Nanobody design against a YhcG N-terminal domain-containing protein from Variovorax sp. PBS-H4

Target sequence: MATRKSPVSRKSQKPIGAQALVDDIRSLIADARLHVATTANATLTLLYWRVGQRIRTEVLGGDRAEYGEQIVVTLSRQLSAEHGSGFSDKNLRRMIQFAEVFPDEKIFAHRLCFSYEP

Starting nanobody (the binder, numbered sequentially): EVQLLESGGGLVQPGGSLRLSCAASGRTDDILIMAWFRQAPGKERELVSEILWFGATNYADSVKGRFTISRDNSKNTLYLQMNSLKPEDTAVYYCNAFVGRGRGYYDYWGQGTLVTVSS

Folding the sequences together gives this model.
């Protein structure tokens, strides 16, 4: 009653279709996850740079270091309540330094091997 | 001042793995970026991978999918896990710390650790 199927009718020893499909789908999933992680990193990096830059321009408008201190404390309190510890006092100060050392996008993209897409 | 000390280099066969470490000490609070660079004989020093203070990472195209950068903040230690190593990965690997202070910035470098990938 049961008939055994012949081996693959071609000479090649290719993977059987179900396993090849699984492998193809694994590759699609891995590529998508890498793309999401890469995009999230780039977006967060640019956000932090822009936050730092905006604070820098506010502080440059004032002549006193005390103004910069008060701005950071005020922002940390308000933004941490809304968005969590990513906007702590310490992190905001690092964003300011980040914008100071990379004063425009071309400079920070070059330093960080950042691919710029047209 | 920041001091960086690399370790973990050595001789490995193609397809093998190594894990590099970089211990950071001194004034580490102001580090914005930690990175691995490499320099092969007769070539320019090139960026391999970097990690920003908030955890974002970047990789050179030549090492994507094979190398993984990570950091243990409790130990002030940077790592580079290198898998599927190729002869073209042969180089001295340098740890780098990029520090922003005031209107200036500073690069601090380790002494390097040699990685040789050869049959």
């Amino acid at each position: 009653m049961a008939t055994r199927k012949s081996p693959v009718s071609r000479k090649s020893q290719k993977p059987i279709g179900a396993q090849a499909l699984v492998d193809d789908i694994r590759s699609l999933i891995a590529d998508a996850r890498l793309h999401v992680a890469t995009t999230a990193n780039a977006t967060l990096t640019l956000l932090y740079w822009r936050v730092g830059q905006r604070i820098r321009t506010e502080v440059l408008g004032g002549d006193r270091a005390e103004y910069g201190e008060q701005i950071v404390v005020t922002l940390s309190r308000q933004l941490s309540a809304e968005h969590g510890s990513g906007f702590s006092d310490k992190n905001l100060r690092r964003m300011i330094q980040f914008a100071e050392v990379f004063p425009d996008e071309k400079i920070f993209a070059h330093r960080l091997c950042f691919s710029y897409e047209p | 001042e920041v001091q960086l000390l690399e370790s973990g280099g050595g001789l490995v066969q193609p397809g093998g793995s190594l894990r590099l470490s970089c211990a950071a000490s001194g004034r580490t609070d102001d580090i914005l970026i930690m990175a691995w660079f490499r320099q092969a004989p007769g070539k320019e020093r090139e960026l391999v991978s970097e990690i920003l203070w908030f955890g974002a990472t970047n990789y050179a195209d030549s090492v994507k999918g094979r190398f993984t950068i990570s950091r243990d903040n409790s130990k002030n230690t940077l790592y580079l896990q290198m898998n599927s190593l190729k002869p073209e990965d042969t180089a001295v690997y340098y740890c780098n710390a990029f520090v922003g202070r005031g209107r200036g910035y500073y690069d601090y470098w380790g002494q390097g650790t040699l990685v040789t990938v050869s049959s």

All structures and binding effects here are computed predictions, with no experimental measurements behind them.

1. M34S (CDR1), L52A (CDR2) and G104S (CDR3) are predicted to be tolerated, with no real change. Alanine cannot reach target F98 and L112 as leucine did, and binder W53 loses its hydrogen bond to target N91. Position 34 makes no lasting contact, and 104 only grazes the target. The contacts do not explain why the losses cost nothing. The starting design is kept.

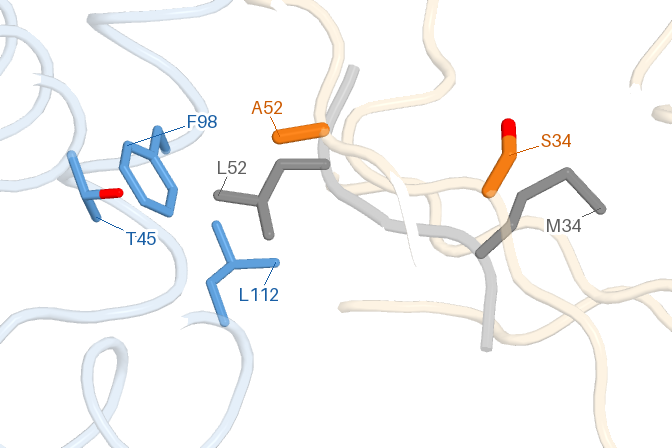
L52A and M34S near target T45, F98 and L112, with old side chains gray, new ones orange and target residues blue. Each close-up shows one of several predicted models, with close polar atoms joined by dashes; only those that persist from model to model count as bonds in the text.

2. L52F (CDR2) with F98L and Y105K (CDR3) is predicted to be advantageous. Binder F52 lies against target F98 and L112, a greasy patch that an aromatic ring may fill better than leucine. Binder L98 keeps target F102 but releases V101, which binder K105 still touches. No single mutation can be credited. This variant becomes the best design so far.

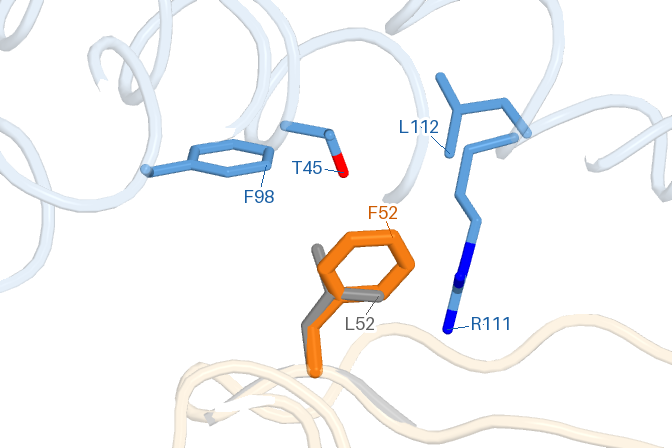
L52F beside target T45, F98, R111 and L112.

3. A56T and N58V (CDR2) with G100Y (CDR3) are predicted to be severely damaging, and are dropped. The variant has no reliable binding pose. Previously, binder A56 rested on target N41, N58 rested on target L112, and G100 skimmed target Q97 and V101. Branched or bulky replacements may crowd these sites.

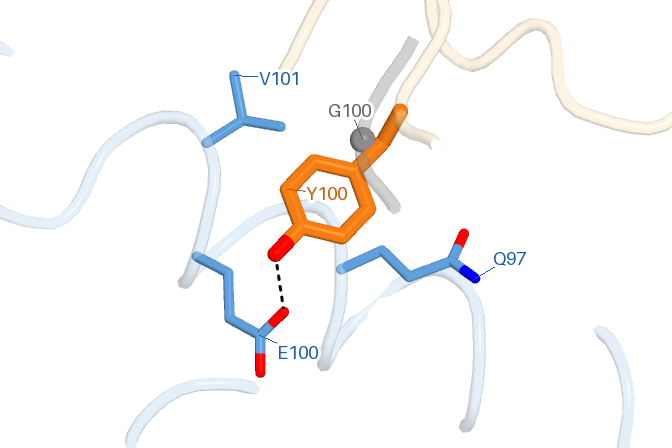
G100Y near target Q97, E100 and V101.

4. The pair D29S (CDR1) and F54Y (CDR2) is predicted to be damaging and is not kept. Serine retains the backbone hydrogen bond to target R94 but forfeits the salt bridge to K90. Tyrosine preserves contact with target L44, T45 and Y48 and adds a hydrogen bond to T45. The lost charge pair, or the cost of burying a hydroxyl, may outweigh that gain.

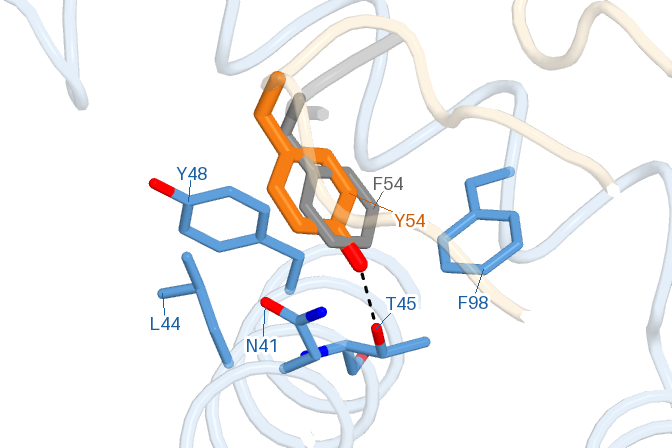
F54Y among target N41, L44, T45, Y48 and F98.

5. Combining L32M (CDR1), W53E (CDR2) and K105Y (CDR3) is predicted to be advantageous. Flexible methionine leaves target R94 and spreads across Q97, F98, V101 and F102. Glutamate gives up tryptophan's contacts with target Y48, N91 and M95 but forms a salt bridge to R94, as does binder D30. Position 105 stays on target V101. Better charge pairing and hydrophobic coverage plausibly both help. This is now the best design so far.

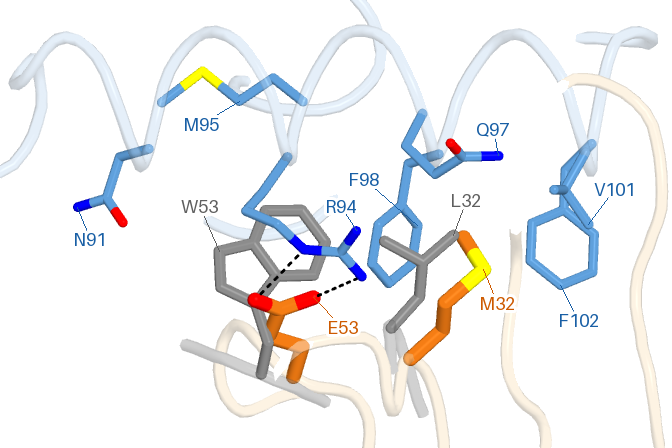
L32M and W53E with target R94, Q97, F98, V101 and F102.

6. D29L (CDR1) with N58S and Y59F (CDR2) is predicted to be damaging, so it is set aside. Binder N58 had been hydrogen-bonding to the backbone of target R111, and the shorter serine loses that bond. Positions 29 and 59 were peripheral, making the missing bond a likelier cause, along with binder M32 slipping off target F102.

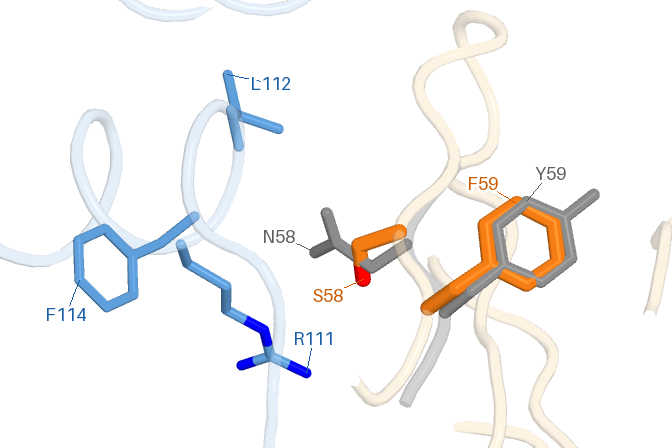
N58S and Y59F near target R111, L112 and F114.

7. For M32F (CDR1), E53W (CDR2) and G102R (CDR3), the predicted effect is highly damaging. The pose shifts, and binder F32 misses target V101 and F102. Tryptophan regains its hydrogen bond to target N91, but binder positions 30 and 53 lose their salt bridges to target R94. Binder R102 lacks glycine's backbone hydrogen bond to target Q97. None of these mutations is kept.

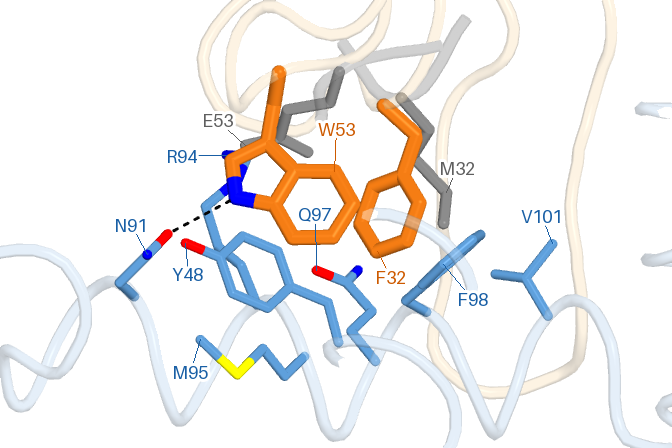
M32F and E53W near target Y48, N91, R94, Q97 and F98.

8. F52I and N58D, both in CDR2, are predicted to be severely damaging and are discarded. No dependable pose emerges. Binder F52 had spanned target T45, F98, F108, R111 and L112, probably too broad a surface for isoleucine. Aspartate lacks the side-chain NH that binder N58 presumably offers to the backbone of target R111.

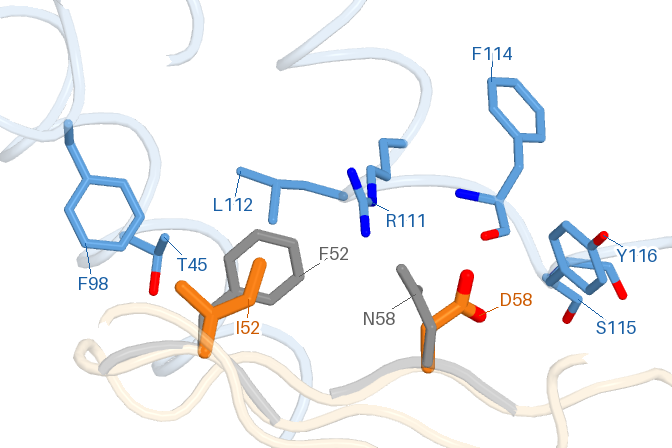
F52I and N58D, with the variant laid onto the earlier design's pose, near target F98, R111, L112 and F114.

9. Reverting with M32L (CDR1) and E53W (CDR2) is predicted to be strongly damaging. Leucine reaches target R94 and Q97 but not the hydrophobic F98, V101 and F102. Tryptophan recovers target N91 and M95, while the salt bridges to R94 disappear. Since binder Y105 is unchanged, the gain in variant 5 appears to come from M32, E53 or both. Both stay.

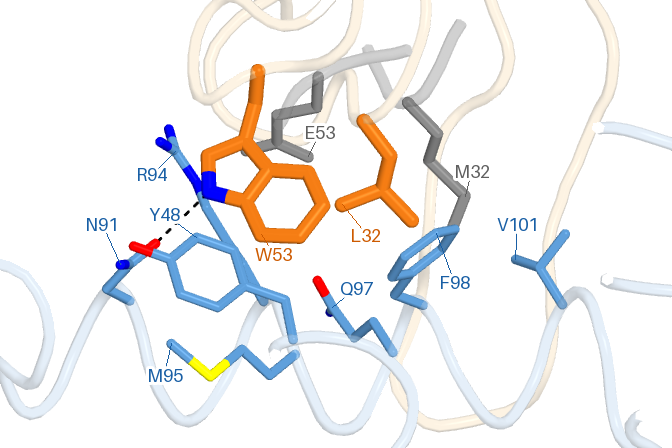
M32L and E53W with target N91, R94, M95, Q97 and F98.

10. I31V (CDR1) with G100P and Y105L (CDR3) is predicted to be tolerated, leaving the best design so far in place. Proline skims the target as glycine did, and leucine takes over tyrosine's contact with target V101. Binder V31 gains a backbone hydrogen bond to target R94 while binder D30 loses its salt bridge there, and binder F52 replaces M32 on target F102. These exchanges may cancel out.

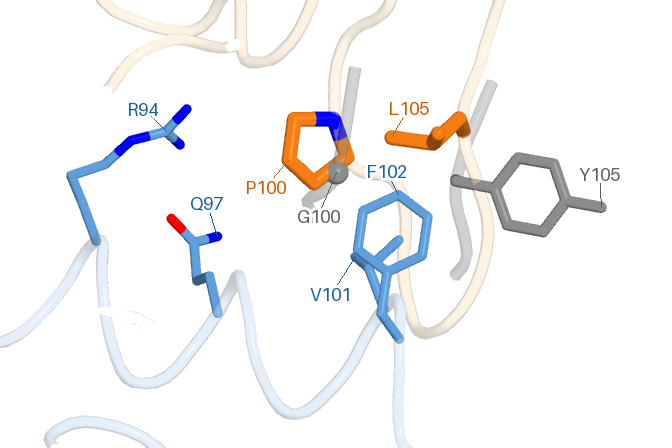
G100P and Y105L near target R94, Q97, V101 and F102.

11. I31Q (CDR1) and E50T (CDR2) are predicted to be very damaging and go no further. The binder shifts, and its Q31, at a formerly marginal position, hydrogen-bonds to target Q97 and the R94 backbone. Threonine still touches target R111 but cannot replace glutamate's salt bridge, and binder D30 lets go of target R94. The new contacts apparently cannot repay the lost charge pairs.

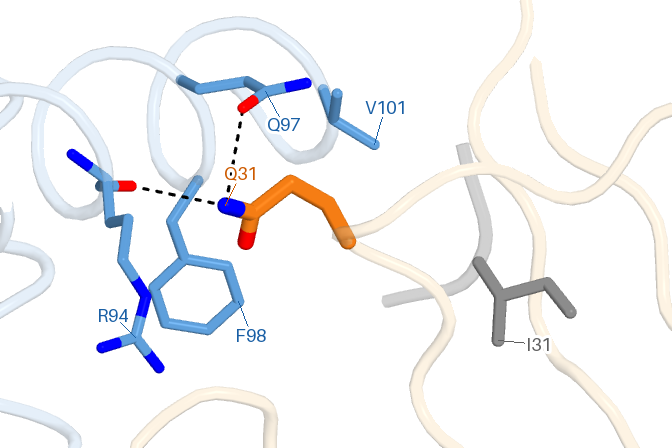
I31Q, with the old binder laid onto the new pose, near target R94, Q97, F98 and V101.

12. A severely damaging effect is predicted for M32D (CDR1) with R103Y and Y105V (CDR3), and none is retained. The complex cannot be placed with confidence. Aspartate would put a charge where methionine covered target F98, V101 and F102, making it the main suspect. Binder R103 had only brushed the target, and Y105 had rested on target V101.

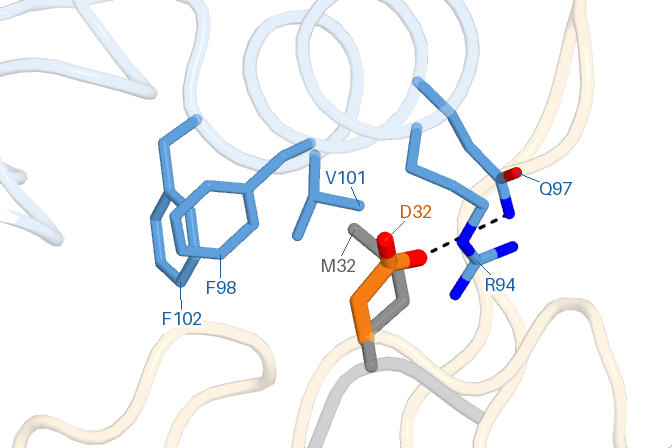
M32D near target R94, Q97, F98, V101 and F102.

13. G100S and G102L, both in CDR3, are predicted to be highly damaging and are rejected. Serine keeps glycine's glancing contacts, but binder L102 loses the backbone hydrogen bond to target Q97. Binder N58 also loses its bond to target R111. Position 102 may need a backbone shape that glycine adopts most easily.

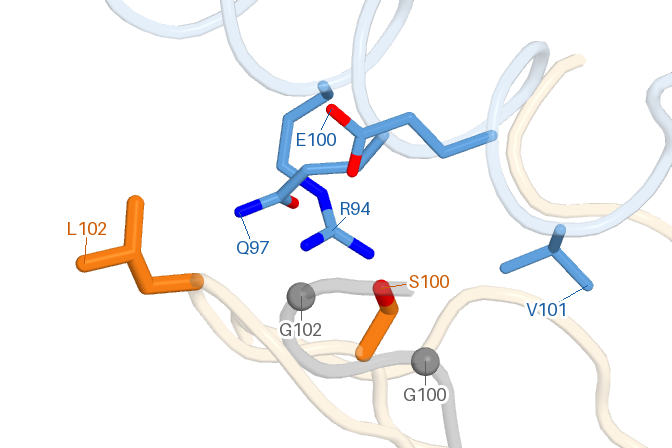
G100S and G102L near target R94, Q97, E100 and V101.

14. The CDR3 pair L98F and R103F is predicted to be damaging, so the best design so far stands. Binder residue 98 moves from target F102 to V101, and residue 103 loses its faint contact. Binder M32 and Y105 come off target F102 and V101 respectively, suggesting that the larger ring at 98 displaces its neighbors.

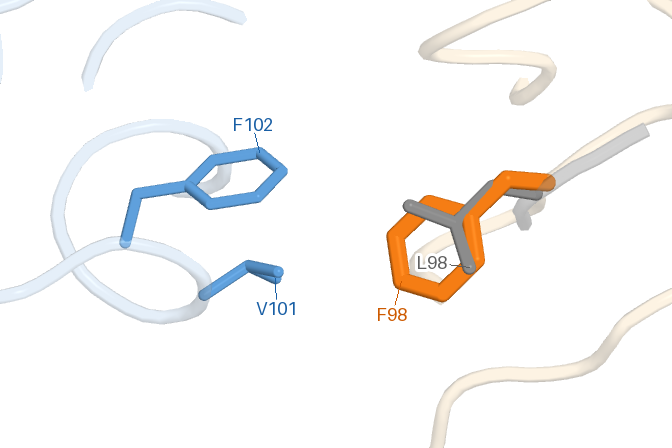
L98F beside target V101 and F102.

15. With I33S (CDR1) and G102T (CDR3), the prediction is again damaging, and neither is kept. Small, polar serine hardly reaches target F102, the loop residue that isoleucine covered. Threonine loses the backbone hydrogen bond to target Q97, as arginine and leucine did at this position. Either loss could account for the result.

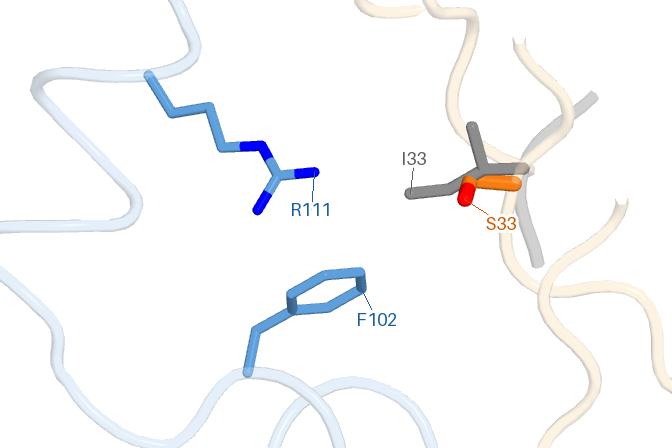
I33S near target F102 and R111.

16. G104S and Y105K in CDR3 are predicted to be advantageous, and this variant becomes the best design so far. Serine only grazes target V101, and lysine lies against it as tyrosine did, presumably through its aliphatic stem. The contacts change too little to explain the gain.

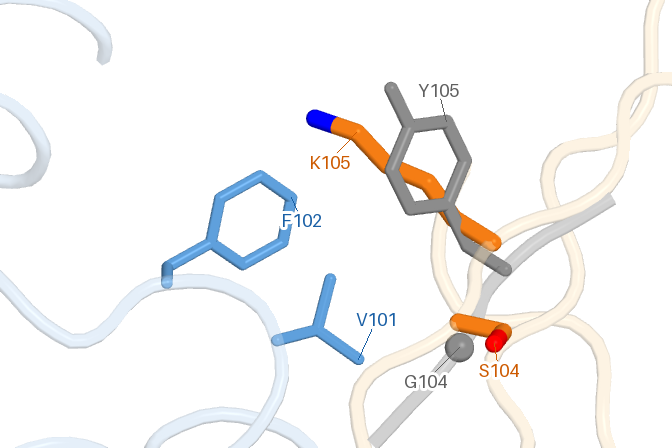
G104S and Y105K near target V101 and F102.

17. F52A (CDR2) with R101A and K105Y (CDR3) is predicted to be severely damaging and is abandoned. No credible pose remains. Binder R101 had just skimmed target Q97, and Y105 appeared in earlier leading designs, so suspicion falls on removing the ring from target F98, F108 and L112. Alanine at 52 was tolerated in variant 1, so any dependence on this ring may have developed with later mutations.

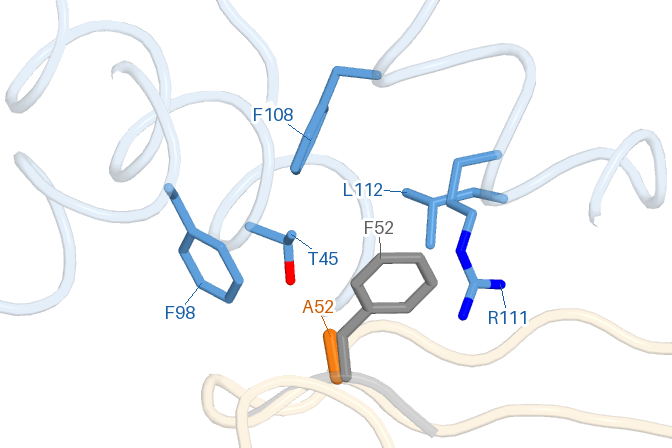
F52A among target T45, F98, F108, R111 and L112.

18. N58L (CDR2) and G100E (CDR3) are predicted to be strongly damaging and are not adopted. Leucine touches target R111 and L112 but cannot make asparagine's hydrogen bond to the R111 backbone. The binder's new glutamate sits near target E100, where like charges should repel. Binder M32, F52 and E53 also lose some hydrophobic contact.

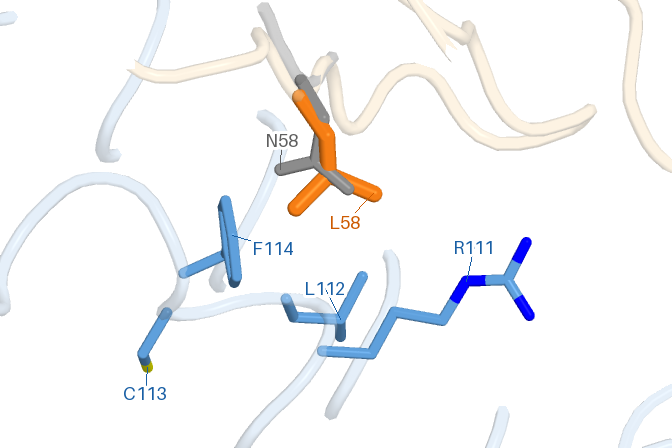
N58L beside target R111, L112, C113 and F114.

The best design overall is variant 16, carrying L32M, L52F, W53E, F98L, G104S and Y105K. Its modelled interface is confident, and it is predicted to bind far better than the starting nanobody.

Final sequence: EVQLLESGGGLVQPGGSLRLSCAASGRTDDIMIMAWFRQAPGKERELVSEIFEFGATNYADSVKGRFTISRDNSKNTLYLQMNSLKPEDTAVYYCNALVGRGRSKYDYWGQGTLVTVSS

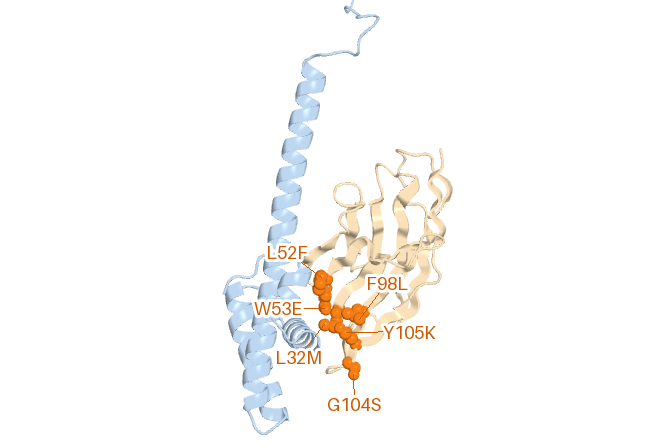
The final complex, with the target pale blue, the binder pale orange and side chains that differ from the start as orange spheres.

Against this target, the predictions favor hydrophobic coverage of a largely helical surface, flanked by charge pairs. On the binder, that means an aromatic F52 over target F98, F108 and L112, and a flexible M32 across target F98, V101 and F102. Binder I33 and L98 suit target F102, while binder F54 lies against target T45, Y48 and M95. Acidic side chains at binder 50 and 53 pair with target R111 and R94, and the backbone of binder D30 also holds R94. Asparagine at binder 58 and glycine at 102 preserve hydrogen bonds to the target's R111 backbone and Q97. Binder S104 and K105 are favored together, for reasons the contacts leave open.

The predictions argue against shrinking binder F52 in this final setting, charging position 32, restoring the L32 and W53 pair, removing the acid at 50, replacing N58 or G102, or placing an acid near target E100. Because every variant combines mutations, these preferences for individual positions remain inferences.